# A nanobody against a Flammeovirgaceae tetratricopeptide repeat protein

A lone phenylalanine in a loop marks this otherwise helical site on a Flammeovirgaceae tetratricopeptide repeat protein. The helices around it mix aliphatic side chains with lysines and glutamates.

Target sequence: MSGNNSTDKLAEEFKKVKANIRKLKETGFFKEGIAIINEISKVSFDFDIHVAKNTPEEDLMVLLEDHRQLNYFQLNILAELLMLEGEIYYEMKNYEDSKICHEVALRIFMHIDERDENPYSIDIMDRMTKNMEMLQRIKTEMNK

Starting nanobody: EVQLVESGGGLVQAGGSLRLSCVASGITENIEFMAWYRQPPGNERDWVATILGRFTVYADSVKGRFTVSRDNAKNTLYLQMNSLEPEDTATYYCWDIGNKIWGQGTLVTVSS

Computed backbone of the complex, before any changes:
């Protein structure tokens, strides 16, 4: 199944969204970036991203997949939103919130990777690697 | 060359309404990623609202009173301002975030 369905439209939209959120980060518009990230999650998934960040690791995928019934495409976008939010918090030097964002994002990508039968593939290994690199950088900053 | 021109400012009584327009001209493909900011007299420029595609977010001080909308056919961004308060008095600017271009501003004065 392919073509310009709602999944393809959202994927195209999200590519532009990622680029623009990164521009907000690069130019110091942090609160605008965080506000937009939260709004995307609410509008696209009817889901408050803060709930994912406050859910214990062992319960996270039960919440997201079983209760909220997010499919792998939606889980990928949510994880990428968390990565972007974590990057913004890092630039703000808010390492605690940055760490939480990247930990939750990594957990979601690991879940998708374990079940990678989706023909609409995303480079999950690259995303996982970037999250692990950020968590190491955050650990270094927090030990100073 | 991309240019942004705000209009629709003026004097309005507290409790009143006003609609600002920001017309984009030049090479901007679509007005996808825009914001409204305002600068009260003698103060720094404050964020008002941001639109990115179909997503809109607002500063707490204007949430519920202000609405951003867009007409892509006219390359125009709108700010509908309702229940205006004297504290809303400011020069309002539109901002094209992608191109890092500001408009010249339009003055809104809210009288008590």
């Amino acid at each position: 199944m392919s073509g310009n369905n709602s999944t393809d439209k959202l994927a195209e939209e999200f590519k532009k969204v990622k680029a623009n959120i990164r521009k907000l980060k690069e130019t110091g518009f942090f609160k605008e970036g965080i506000a937009i990230i939260n709004e995307i999650s609410k509008v696209s998934f009817d889901f408050d991203i803060h709930v994912a960040k406050n859910t214990p690791e062992e319960d996270l995928m039960v919440l997201l997949e079983d209760h909220r019934q997010l499919n792998y495409f939606q889980l990928n976008i949510l994880a990428e939103l968390l990565m972007l939010e974590g990057e913004i918090y890092y630039e703000m030097k808010n390492y605690e919130d940055s760490k939480i964002c990247h930990e939750v994002a990594l957990r979601i990508f690991m879940h998708i990777d374990e079940r990678d039968e989706n023909p609409y593939s995303i480079d999950i290994m690259d995303r996982m690697t970037k999250n692990m690199e950020m968590l190491q950088r955050i650990k270094t900053e927090m030990n100073k | 060359e991309v240019q942004l021109v705000e209009s629709g400012g003026g004097l309005v009584q507290a409790g009143g309404s006003l609609r600002l327009s920001c017309v984009a001209s030049g090479i901007t493909e679509n007005i996808e990623f825009m914001a409204w900011y305002r600068q009260p007299p003698g103060n720094e420029r404050d964020w008002v609202a941001t639109i990115l595609g179909r997503f809109t977010v607002y500063a707490d001080s204007v949430k519920g009173r202000f609405t951003v909308s867009r007409d892509n056919a006219k390359n125009t961004l709108y700010l509908q301002m309702n229940s205006l308060e004297p504290e809303d008095t400011a020069t309002y600017y539109c901002w094209d975030i992608g191109n890092k271009i500001w408009g010249q501003g339009t003055l809104v004065t809210v009288s008590s």

Numbering runs sequentially along each chain, with no antibody scheme. All structures and binding outcomes here are predictions, with no measurements behind them. Each candidate is built from, and compared with, the best design so far, called the template.

## CDR1 and CDR2 against the helices

The first candidate carries E32D in CDR1, where the glutamate only grazes target K16. Predicted binding is essentially unchanged, so the template stays. The aspartate forms a salt bridge with K16, but such exposed pairs may gain little over contact with water.

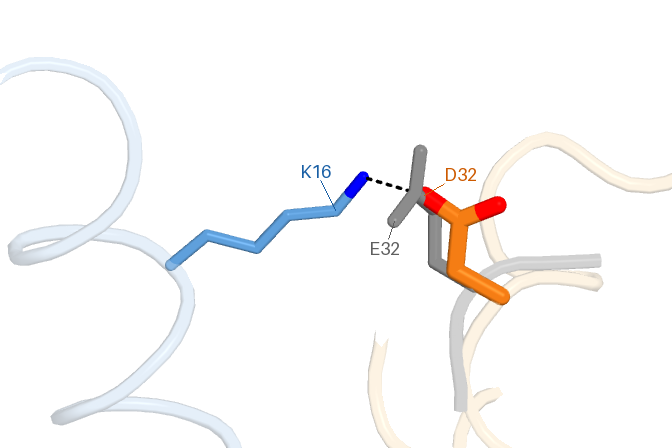
Binder E32D beside target K16, with the old side chain gray, the new one orange and target residues blue. The close-ups each come from a single predicted structure, whose polar contacts are dashed; the text counts only contacts that most of the models share.

F33V/F55L replaces two aromatics: binder F33 rests on target N20 and L24, while binder F55 spans target E13, V17, E39, I40 and V43. The candidate is far less likely to bind, by the model, and is dropped. It has no reliable bound structure. Lost hydrophobic surface may be responsible, at either position or both.

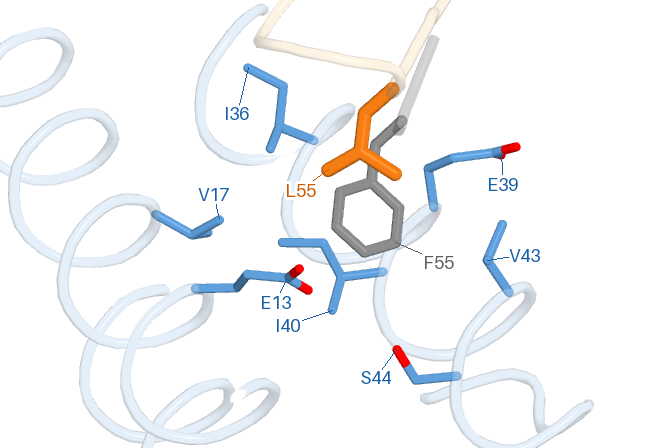
Binder F55L amid target E13, V17, I36, E39, I40, V43 and S44.

In G53L/V57A, the CDR2 glycine has no lasting target contact, and the valine touches target A35, I36 and E39. The pair is expected to enhance affinity and becomes the template. Binder L53 reaches target E13 and K16, while A57 keeps A35 and I36 but leaves E39. Binder W47 also gains target A35, and R54 loses its packing against E13 but keeps their salt bridge. Added leucine surface or a roomier fit at 57 could explain the gain.

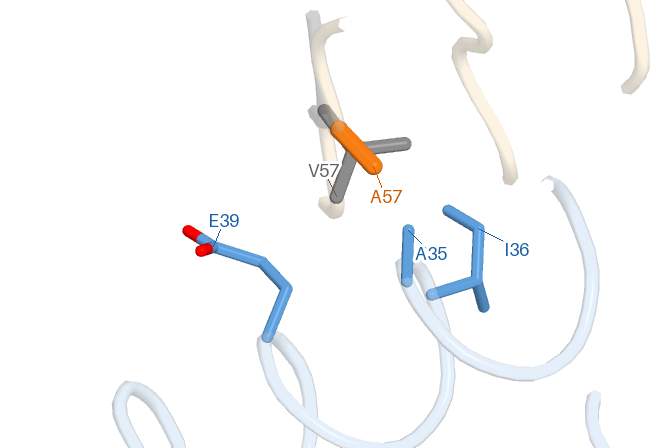
Binder V57A near target A35, I36 and E39.

F33Y/A57S adds hydroxyls to the binder's ring on target N20 and L24 and its methyl on A35 and I36. The predicted effect is strongly negative, and neither is kept. Y33 retains only N20; S57 keeps both neighbors. Either hydroxyl may be poorly suited to these largely nonpolar surroundings.

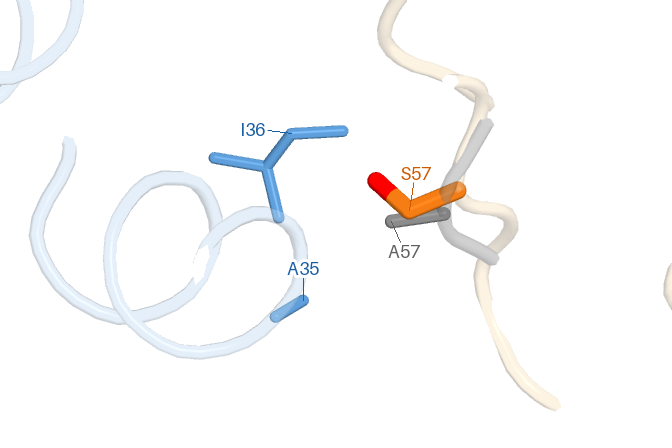
Binder A57S beside target A35 and I36.

Next, F33L/T50D changes the same ring, on target N20 and L24, and the binder threonine touching target I36. This is predicted to destabilize the complex severely, so the template stands. The model finds no trustworthy placement. Burying a carboxylate against isoleucine is a plausible cost, though the pair does not isolate it.

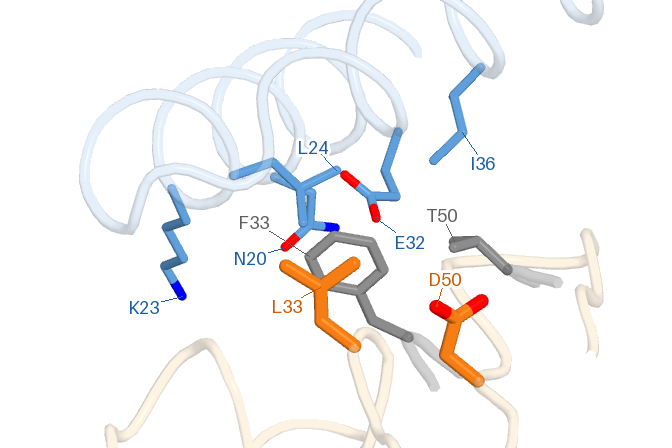
Binder F33L/T50D with target N20, K23, L24, E32 and I36.

R54P replaces the CDR2 arginine that forms a salt bridge with target E13. Affinity is expected to fall sharply, and the candidate is discarded. Proline makes no sustained target contact, and binder L53 loses target K16. Beyond removing the charge, proline probably distorts the loop.

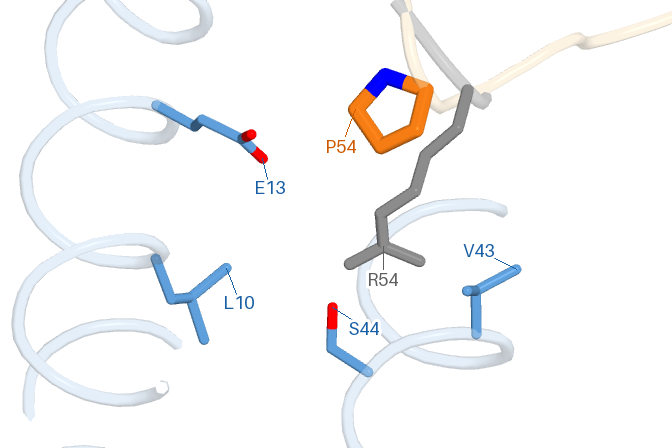
Binder R54P near target L10, E13, V43 and S44.

## CDR3 and the CDR2 tip

I97R alters a CDR3 isoleucine lying against target L24. The model rates it less likely to bind, and it is set aside. Arginine keeps L24 and adds target F29, so contacts alone do not explain the loss; its charge may sit poorly on this hydrophobic patch.

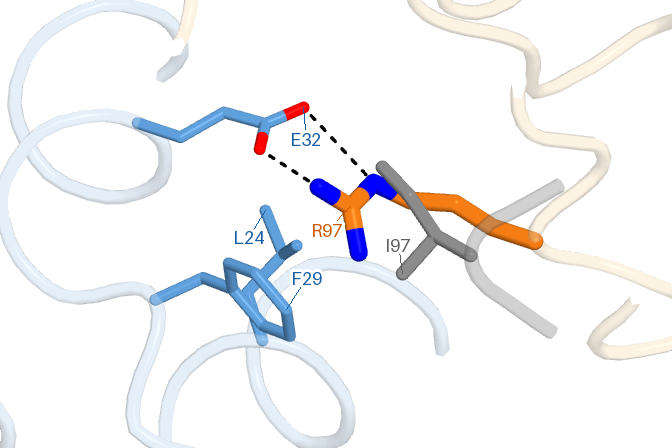
Binder I97R with target L24, F29 and E32.

L53I/R54K makes two conservative swaps, at the binder leucine on target E13 and K16 and the arginine paired with E13. The predicted effect is negative, leaving the template in place. Both residues keep their partners, salt bridge included, so the contacts offer no explanation. Side-chain geometry at either position may matter.

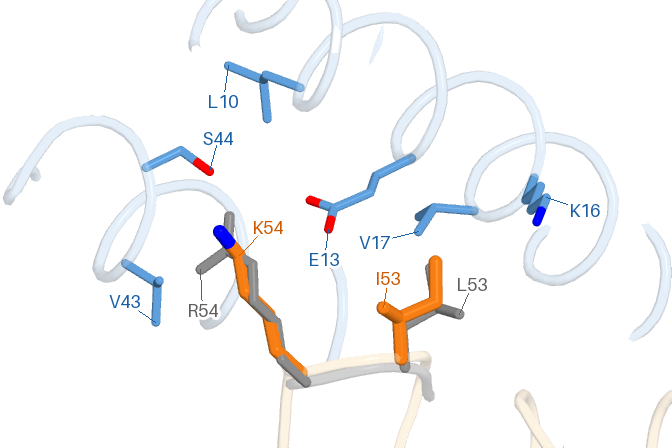
Binder L53I/R54K among target L10, E13, K16, V17, V43 and S44.

R54Q puts a neutral amide in place of the arginine bridging to target E13. It is expected to reduce affinity and is not retained. Glutamine loses the bridge and merely brushes target S6 and K9. With the proline and lysine candidates, this suggests that arginine's charge, and perhaps its shape, suit this spot.

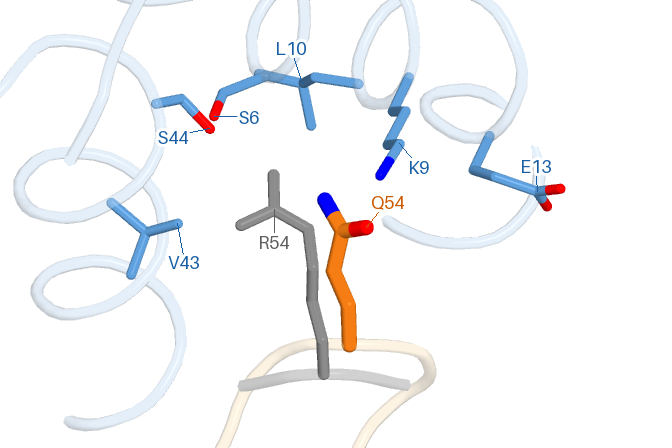
Binder R54Q near target S6, K9, L10, E13, V43 and S44.

I97Q returns to the binder isoleucine on target L24. This mutation is predicted to stabilize the complex, giving a new template. Glutamine preserves the L24 contact and adds a hydrogen bond to target T27. It likely satisfies the patch's polar edge without bringing arginine's charge.

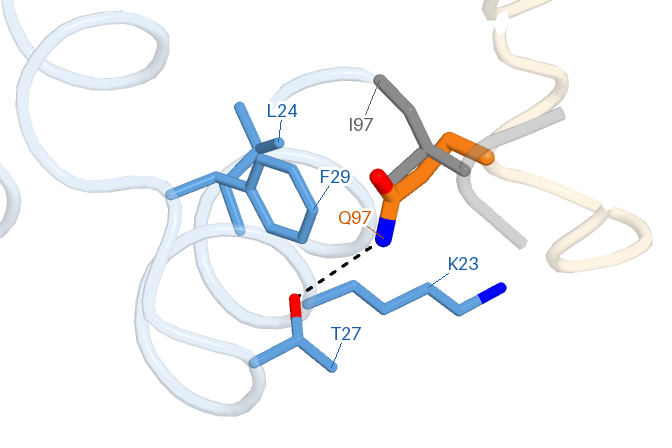
Binder I97Q with target K23, L24, T27 and F29.

## Around target N20, L24 and I36

F33L/L52N changes the binder ring on target N20 and L24 and the leucine on N20 and I36. Binding becomes far less likely, by the model, and the pair is dropped. No dependable complex emerges. Asparagine may cover I36 poorly, although its effect is not separated from that of F33L.

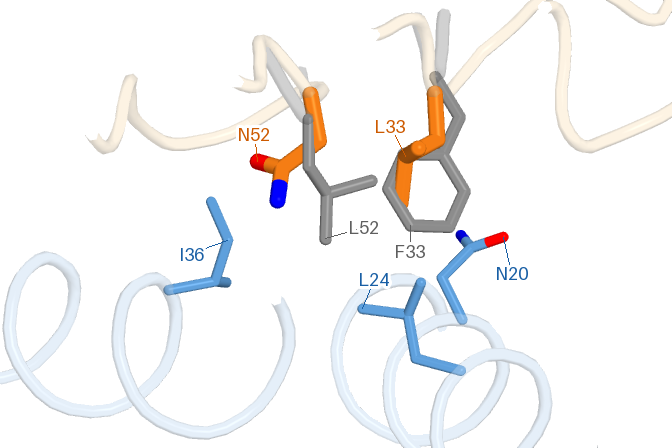
Binder F33L/L52N, laid onto the earlier design's pose, with target N20, L24 and I36.

T50W/F55L enlarges the binder residue on target I36 and shrinks the one spanning E13, V17, E39, I40 and V43. A large loss of affinity is expected, so the template holds. The binding mode is again uncertain. Tryptophan may crowd I36, and leucine may underfill the phenylalanine's place.

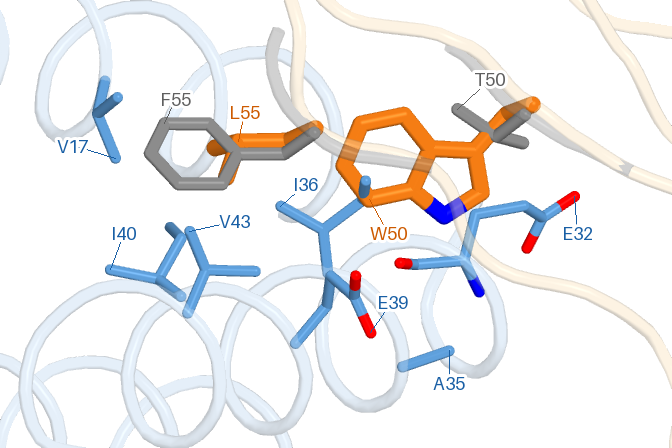
Binder F55L/T50W, laid onto the earlier design's pose, with target V17, E32, A35, I36, E39, I40 and V43.

F33L/K100E combines the change at the ring on target N20 and L24 with a charge reversal in CDR3, where the lysine hardly reaches target T27. The predicted effect is positive, and both enter the template. Binder L33 keeps N20 and L24, E100 forms a salt bridge with target K23, and F55 loses target V17. The new charge pair plausibly helps, though credit cannot be divided. Leucine is tolerated here, which casts suspicion on its earlier partners, T50D and L52N.

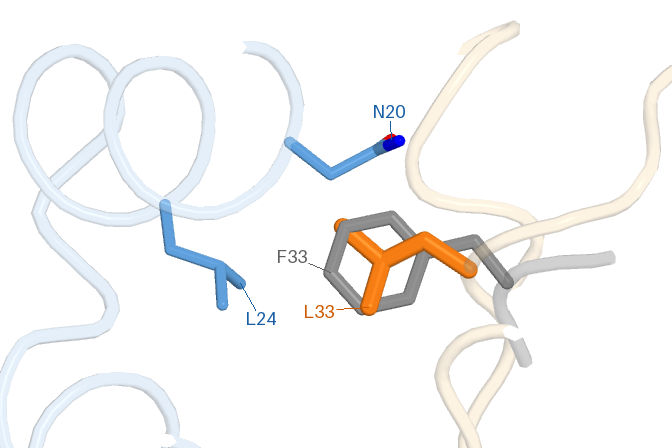
Binder F33L against target N20 and L24.

L52M swaps the binder leucine on target N20 and I36 for a more flexible chain. The model sees no real difference in binding, and leucine stays. Methionine keeps both contacts and adds target V17, while binder L53 trades target E13 for V17. The two similarly sized side chains seem to fill this space equally well.

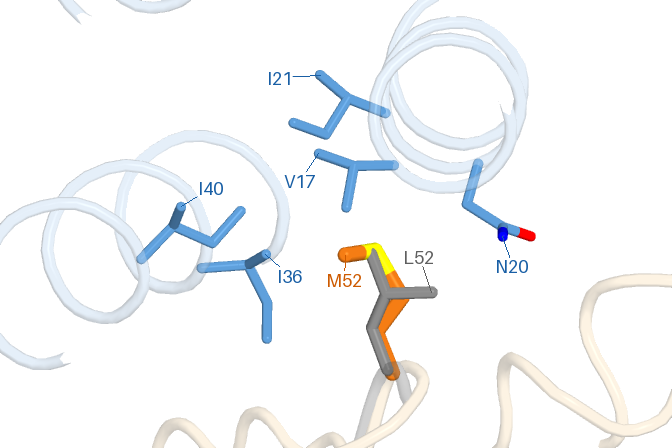
Binder L52M among target V17, N20, I21, I36 and I40.

L52W/A57T enlarges that leucine, on target N20 and I36, and the binder alanine on A35 and I36. It is predicted to destabilize the complex greatly and is not adopted. W52 adds target K16 and V17, T57 adds E39, and binder Q97 gains a hydrogen bond to the N20 backbone. However, binder L33, W47 and L53 lose target N20, K31 and K16, respectively. Extra bulk at either position may shift the whole interface.

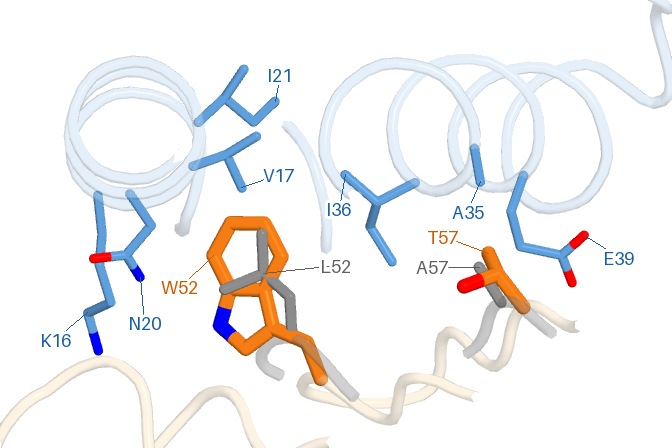
Binder L52W/A57T with target K16, V17, N20, I21, A35, I36 and E39.

## The complete interface

The best design carries F33L/G53L/V57A/I97Q/K100E. By the model, it is far more likely to bind than the starting nanobody, and its interface is confidently predicted.

Final nanobody: EVQLVESGGGLVQAGGSLRLSCVASGITENIELMAWYRQPPGNERDWVATILLRFTAYADSVKGRFTVSRDNAKNTLYLQMNSLEPEDTATYYCWDQGNEIWGQGTLVTVSS

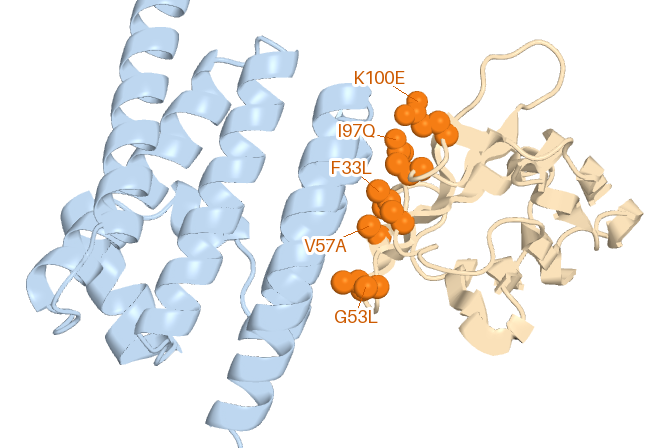
The whole final complex, with the target pale blue, the binder pale orange and side chains that differ from the start as orange spheres.

## What this target wants

The predictions favor a closely fitted hydrophobic center. Target I36 is covered by binder T50, L52 and A57, with leucine or methionine suiting 52 and small side chains retained at 50 and 57. Binder F55 covers target I40 and V43, and phenylalanine or leucine at 33 meets N20 and L24. Binder Y37 and W95 on target F29, and W47 on K31, E32 and A35, complete the surface, though none was varied.

Around this center, the predictions favor matched partners: binder R54 for target E13, E100 for K23, a neutral Q97 for T27, and L53 along E13 and K16. They disfavor arginine at 97 and giving up arginine at 54, especially for proline. On evidence from paired mutations only, they also warn against aspartate or tryptophan at 50, asparagine or tryptophan at 52, leucine at 55, valine or tyrosine at 33, and hydroxyls at 57.